# Side-chain replacements in a nanobody against a DUF503 protein

The target is a bacterial protein containing a DUF503 domain. The site combines a helical stretch with neighbouring strand residues.

Target sequence: MTTHRPPQLHVAVVRVELHIPHSRSLKEKRAALKPVVEGLRHRFALSVAEAGYQDTWQRALIGVAVVSGSHGHAAEIVDTVERWIWSRPDVEVSAFACQWSEWEPEE

Starting nanobody: QWQLVESGGGLVQAGGSLRLSCTASGFPVRDQKMGWYRQTAGNEREWVAFISYGNGTYYADSVKGRFTISRDNAKNTVYLQMNSLKPEDTAVYYCATGQGGYRRDESSYTYWGQGTPVTVSS

Predicted structure:
């Protein structure tokens, strides 16, 4: 088996917990969350999932995945996403965490 | 275990410079947002500087233009270069990291170093 190392892929998985302080129903939560989720998908072209707290009026868990050929480029995207989410008027960021991996092809 | 160890503190005259170091173990510093705080006796900790995932840098107004935060991923170390030091910069300096670390909100930081004392004399 040939042992060469092609350029690596860098992956950031972002865990975002949001507080929706003025939500008084699941309907109001969905309305506050929709611009965030759709913005991440369409403005940033990122993979986004609502991953928890679906039955909670004032909490949401959003997962975001970023892939790039460089750690620095992915990190700049993560920073930009964080600033953008922070600027959303109807949600508050209660936690923002990022785990990193490098994808290495099988030899 | 995640650990942070500060070093580089000491006694310096006003107008002088010091470079503080914060060496991490258990995680790569490039993967985390990192901050510096300082504390004088009898006071709450004061946020000083912050470096983001993408190397965006942010500073408290009281240190802007005088202090520079940076990181060296090869040495797994974050630095605080302190220039034009003033007596009011006298404090114990701490580095910190953690999930959800907002620039000013120390409660967002879950891992802290032991602190390194800095004294700036007139």

Numbering is sequential along each chain, not by an antibody scheme. All structures and binding effects are computed with a model, not measured.

## Trial 1

In the nanobody's CDR1 loop, Asp31 hydrogen-bonds to target His71 and rests against Trp100. What follows from changing aspartate 31 to threonine?

Computed binding goes down from the start, and the variant cannot be placed reliably. Threonine probably cannot reproduce aspartate's pairing with the histidine.

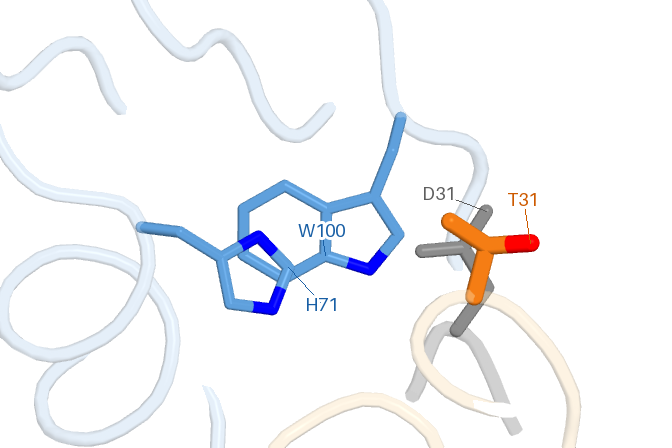
Aspartate 31 to threonine, with the old side chain gray, the new one orange, and target His71 and Trp100 blue. Only one of the repeated predictions is pictured each time, with dashes for its possible hydrogen bonds; the discussion ignores those that don't recur across predictions.

## Trial 2

In CDR2, Ser52 and the backbone of Tyr53 hydrogen-bond to target Asp79, while the tyrosine covers target Val78, Phe96 and Cys98. How does serine 52 to arginine fare together with tyrosine 53 to phenylalanine?

The pair underperforms in silico. Arginine may crowd the loop, but the two effects cannot be separated.

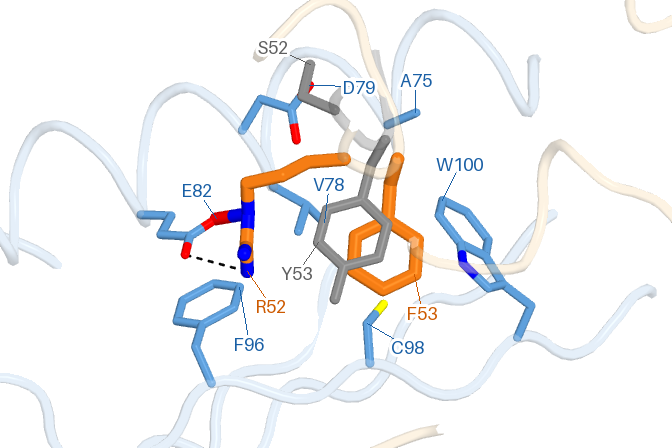
Serine 52 to arginine and tyrosine 53 to phenylalanine, near target Val78, Asp79 and Phe96.

## Trial 3

Binder Tyr53 covers that hydrophobic patch, and Tyr58 grazes target Arg83. What about tyrosine 53 to isoleucine with tyrosine 58 to aspartate?

The calculation disfavors this combination. Isoleucine may cover the patch less fully than a ring, though the aspartate could also contribute.

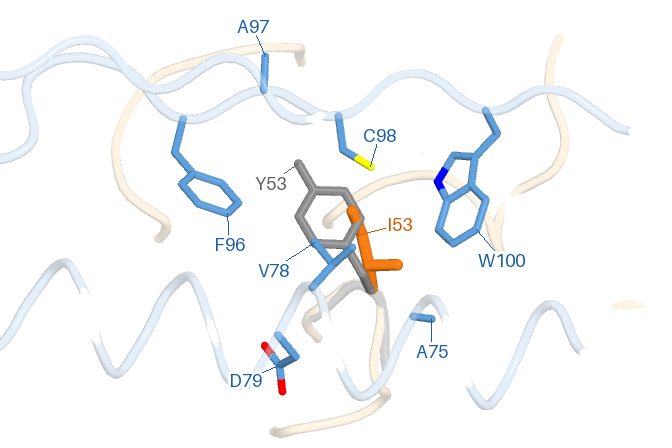
Tyrosine 53 to isoleucine, near target Val78, Phe96 and Cys98.

## Trial 4

The backbone of binder Gly54 hydrogen-bonds to target Asp79, and Tyr102 in CDR3 leans on target Trp86. What comes of glycine 54 to aspartate plus tyrosine 102 to arginine?

They are predicted to diminish binding greatly. Crowding or repulsion near Asp79 could be responsible, as could the loss of aromatic packing.

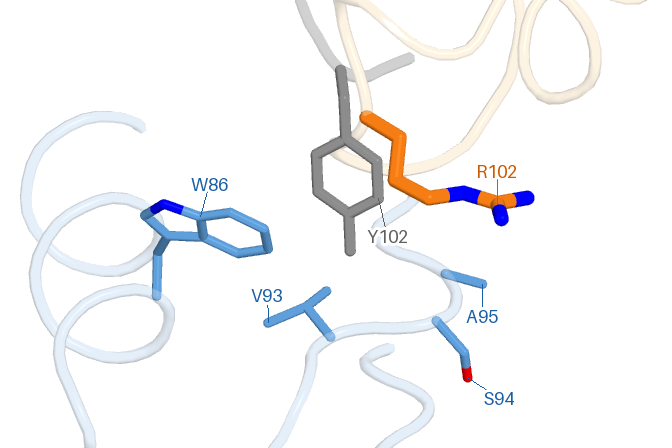
Tyrosine 102 to arginine, overlaid on the earlier pose, near target Trp86 and Val93.

## Trial 5

Arg30 in CDR1 lies against target His71 and forms a salt bridge with Glu102. What does arginine 30 to phenylalanine do?

Computed binding goes down sharply. A ring might still meet the histidine, but it cannot pair with glutamate's charge, which likely explains the loss.

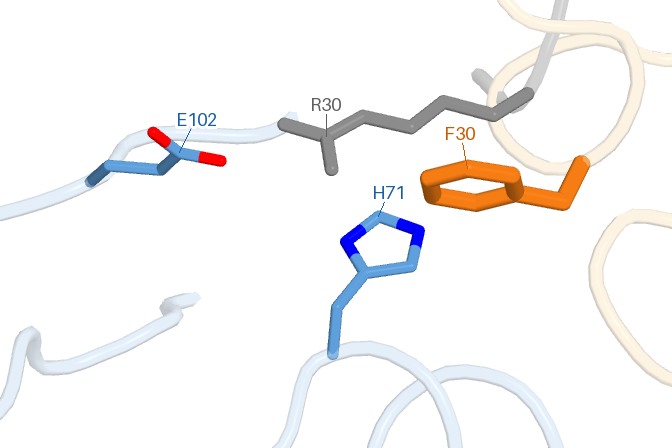
Arginine 30 to phenylalanine, beside target His71 and Glu102.

## Trial 6

Binder Arg30 pairs with target Glu102, and Gly54 bonds to target Asp79. What if arginine 30 to phenylalanine accompanies glycine 54 to glutamate?

This variant underperforms badly in silico. Phenylalanine was already costly alone, so glutamate offers no evident rescue, and its own effect is unresolved.

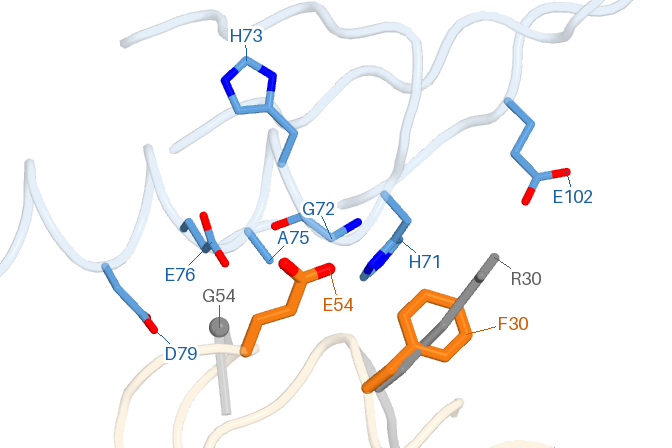
Arginine 30 to phenylalanine and glycine 54 to glutamate, overlaid on the earlier pose, near target His71, Asp79 and Glu102.

## Trial 7

Gln99 in CDR3 sits against target Ala97. Does shortening it, glutamine 99 to asparagine, matter?

The replacement is predicted to boost binding, and the variant becomes the best design so far. Asn99 also sits against Ala97, so the contacts do not explain the gain.

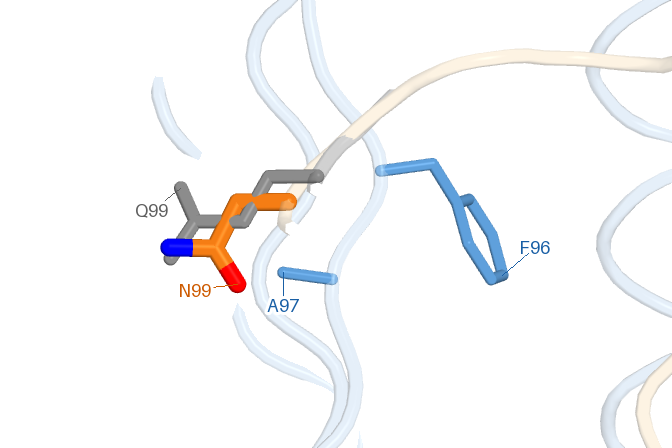
Glutamine 99 to asparagine, beside target Phe96 and Ala97.

## Trial 8

Binder Ser52 hydrogen-bonds to target Asp79, while Arg103 brushes target Arg83. How do serine 52 to glycine and arginine 103 to tyrosine fare together?

The variant outperforms the best design so far in silico, and both replacements are kept. Gly52 only skims Asp79, and Tyr103 settles against target Trp86. New hydrogen bonds join binder Lys33 to the target's Phe96 backbone, Asn55 to target Glu76, and the Gly56 backbone to Asp79, while Tyr102 loses its packing against target Glu82.

A better-seated CDR2, added aromatic packing or one fewer positive charge near Arg83 might each help. Neither replacement can be credited alone.

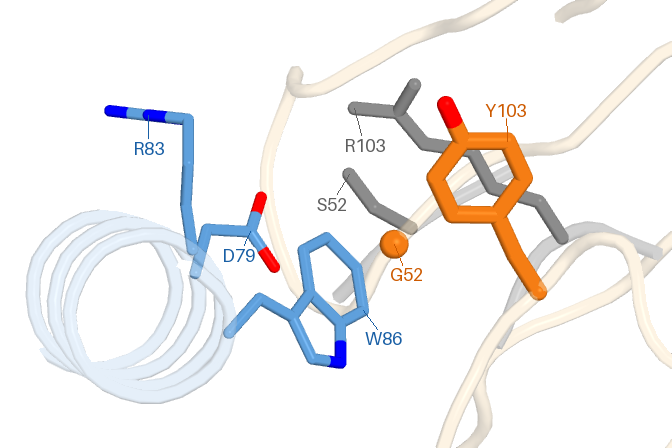
Serine 52 to glycine and arginine 103 to tyrosine, near target Asp79, Arg83 and Trp86.

## Trial 9

Gly101 in CDR3 hydrogen-bonds through its backbone to target Trp86. What is the effect of glycine 101 to leucine?

It is predicted to be severely damaging. The loop probably needs glycine's small size or flexibility to bring its backbone up to the tryptophan.

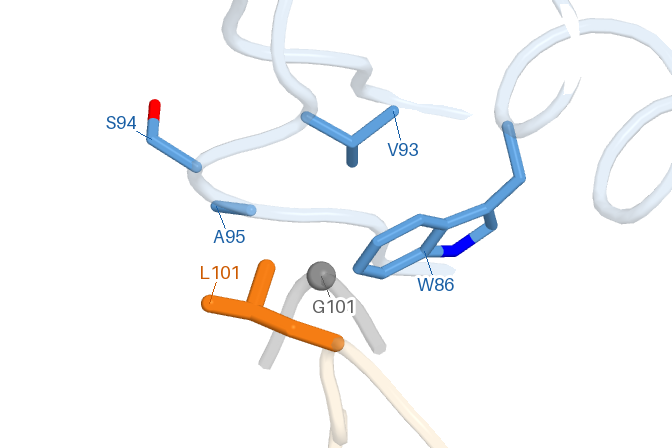
Glycine 101 to leucine, near target Trp86, Val93 and Ala95.

## Trial 10

Binder Gly52 now has only faint contact with target Asp79. What happens with glycine 52 to tyrosine?

The calculation strongly disfavors it. Space seems limited here, which would fit serine and glycine being accommodated while the arginine-containing pair fell behind.

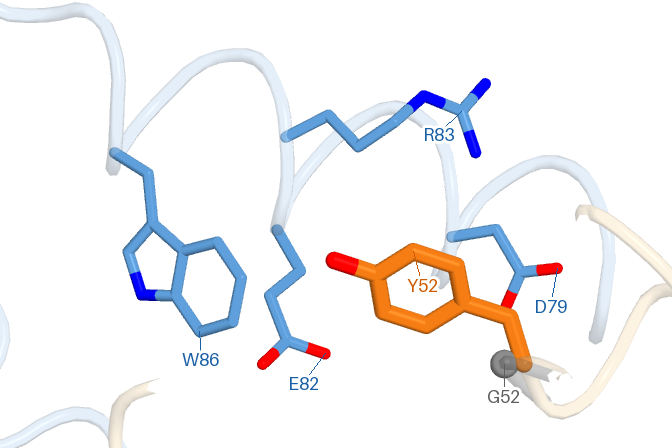
Glycine 52 to tyrosine, near target Asp79, Glu82 and Arg83.

## Trial 11

Binder Arg30 still contacts target His71 and Glu102. How does arginine 30 to tyrosine, a ring with a hydroxyl, fare?

Computed binding drops steeply. Both aromatic replacements remove the positive charge, suggesting that a hydroxyl is no substitute for the salt bridge.

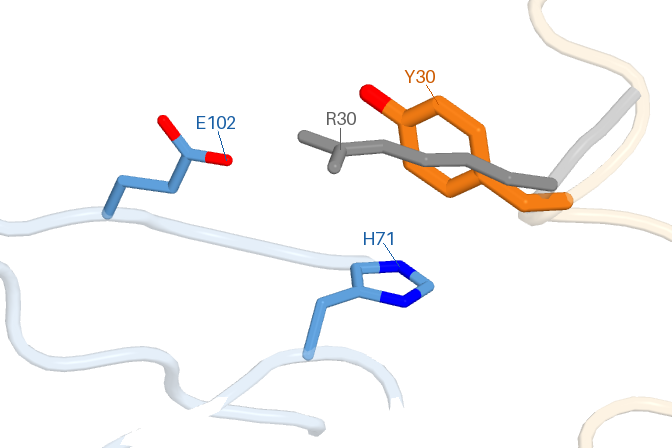
Arginine 30 to tyrosine, overlaid on the earlier pose, beside target His71 and Glu102.

## Trial 12

Gly100 in CDR3 lightly contacts target Glu82, Ser94, Ala95 and Phe96. What does glycine 100 to glutamine change?

It is predicted to be tolerated, with binding about level, and is not carried forward. Gln100 lies against target Ala95 and Ala97 and makes a backbone-to-backbone hydrogen bond with Phe96. However, binder Lys33 and Asn99 lose their bonds to Phe96, and Asn99 loses its packing against Ala97. The gains and losses plausibly cancel.

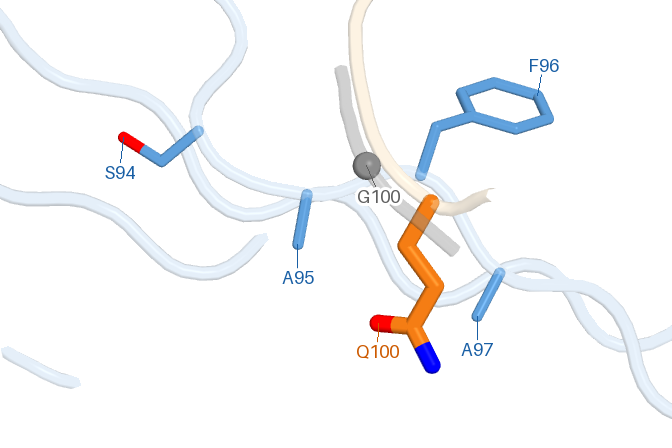
Glycine 100 to glutamine, along target Ser94, Ala95, Phe96 and Ala97.

## Trial 13

Binder Gly54 retains its backbone bond to target Asp79. What results from glycine 54 to tyrosine alone?

This replacement is predicted to diminish binding greatly. A large ring may push the loop off the helix, though the modelled placement is too uncertain to confirm this.

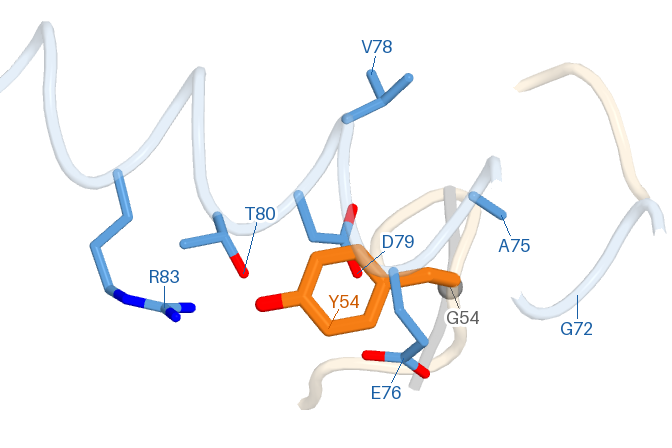
Glycine 54 to tyrosine, overlaid on the earlier pose, near target Ala75, Glu76 and Asp79.

## Trial 14

Binder Tyr53 spans target Ala75, Val78, Phe96 and Cys98, with its backbone bonded to Asp79. What about tyrosine 53 to asparagine?

The variant underperforms in silico by a wide margin. A small polar amide probably covers this hydrophobic surface poorly.

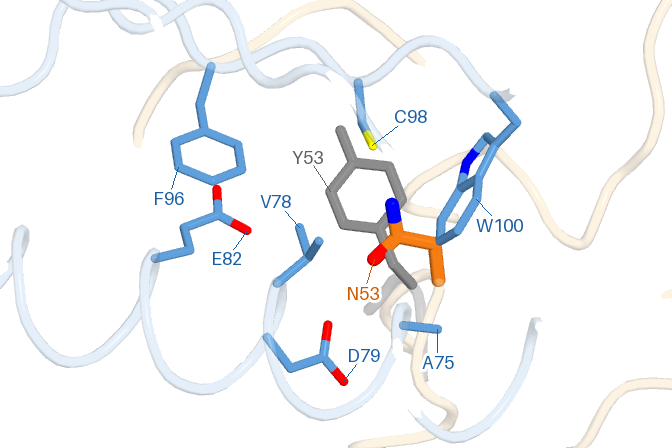
Tyrosine 53 to asparagine, overlaid on the earlier pose, near target Val78, Phe96 and Cys98.

## Trial 15

Binder Asp31 contacts target His71 and Trp100, while Lys33 forms a salt bridge with target Glu82 and bonds to the Phe96 backbone. What follows from aspartate 31 to isoleucine with lysine 33 to tyrosine?

Together they are predicted to be highly damaging. Losing two sets of polar contacts is the likely cause, with each one's share unknown.

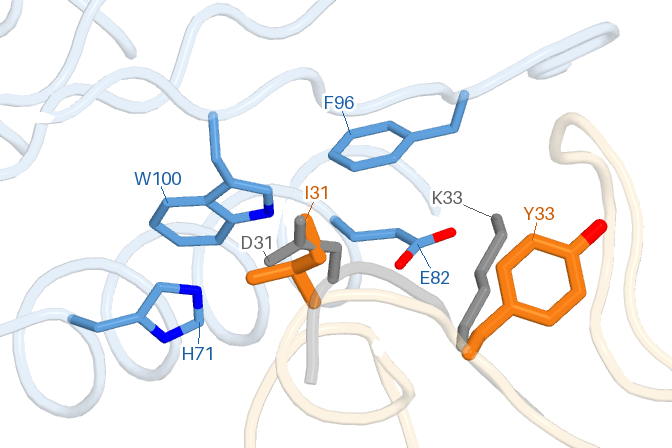
Aspartate 31 to isoleucine and lysine 33 to tyrosine, overlaid on the earlier pose, near target His71, Glu82, Phe96 and Trp100.

## Trial 16

Binder Gly54 meets target Asp79 through its backbone. How does a modest side chain, glycine 54 to threonine, fare?

It is heavily disfavored by the calculation. Threonine and tyrosine differ widely in size, so the loop may need a backbone shape or close approach that glycine allows. The paired aspartate and glutamate trials fit that reading.

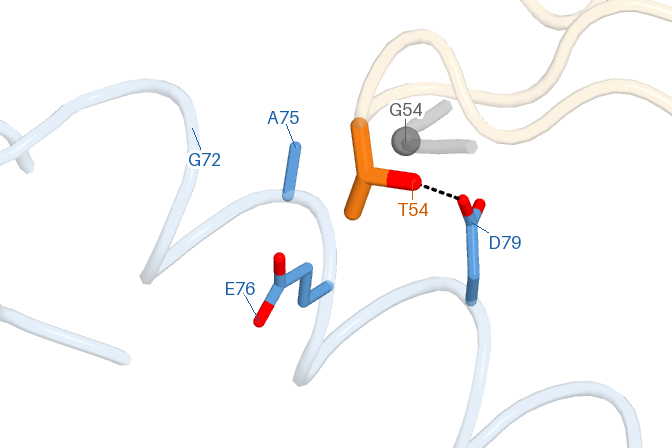
Glycine 54 to threonine, near target Ala75, Glu76 and Asp79.

## Trial 17

Gly56 in CDR2 also hydrogen-bonds through its backbone to target Asp79. What does glycine 56 to glutamate do?

Computed binding goes up, and the replacement is kept. Glu56 preserves the backbone bond, rests against Asp79 and forms a salt bridge with target Arg83. That pairing probably outweighs the cost of bringing a negative charge close to Asp79.

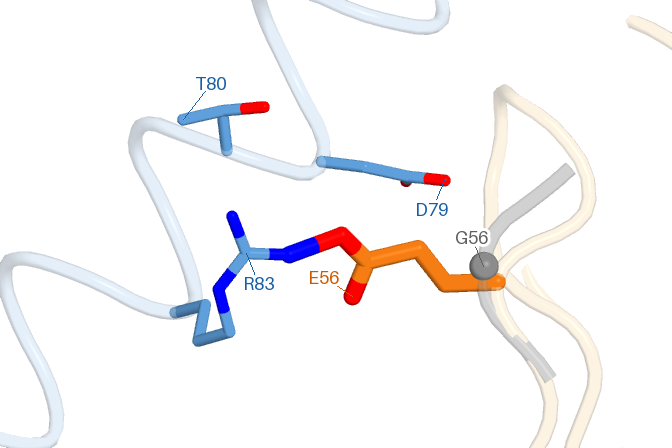
Glycine 56 to glutamate, near target Asp79, Thr80 and Arg83.

## What the predictions favor

The best design overall carries serine 52 to glycine, glycine 56 to glutamate, glutamine 99 to asparagine and arginine 103 to tyrosine. It far outperforms the start in silico, and its interface is modelled with moderate confidence.

Final nanobody: QWQLVESGGGLVQAGGSLRLSCTASGFPVRDQKMGWYRQTAGNEREWVAFIGYGNETYYADSVKGRFTISRDNAKNTVYLQMNSLKPEDTAVYYCATGNGGYYRDESSYTYWGQGTPVTVSS

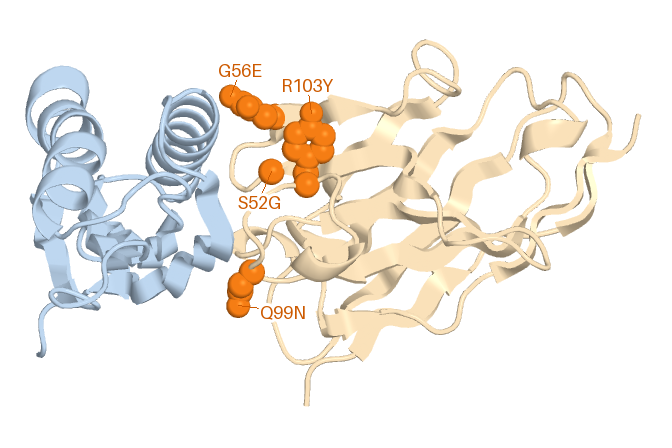
The whole final complex, with the target pale blue, the binder pale orange and side chains that differ from the start as orange spheres.

In CDR1, the predictions favor charged side chains with specific partners: Arg30 for target Glu102, Asp31 for target His71, and Lys33 for target Glu82.

In CDR2, they favor Tyr53 over the target's hydrophobic patch, a small residue at 52 and glycine at 54. The backbone of binder residues 53 to 56 hydrogen-bonds to target Asp79, while Glu56 reaches target Arg83.

In CDR3, they favor Asn99 along the target strand, and position 100 accepts glycine or glutamine. Target Trp86 is met by the Gly101 backbone and by binder Tyr102 and Tyr103, joined by Tyr58 from CDR2.

The calculations argue against trading CDR1's charges for neutral side chains, putting a small polar residue at 53, or adding bulk at 52, 54 or 101.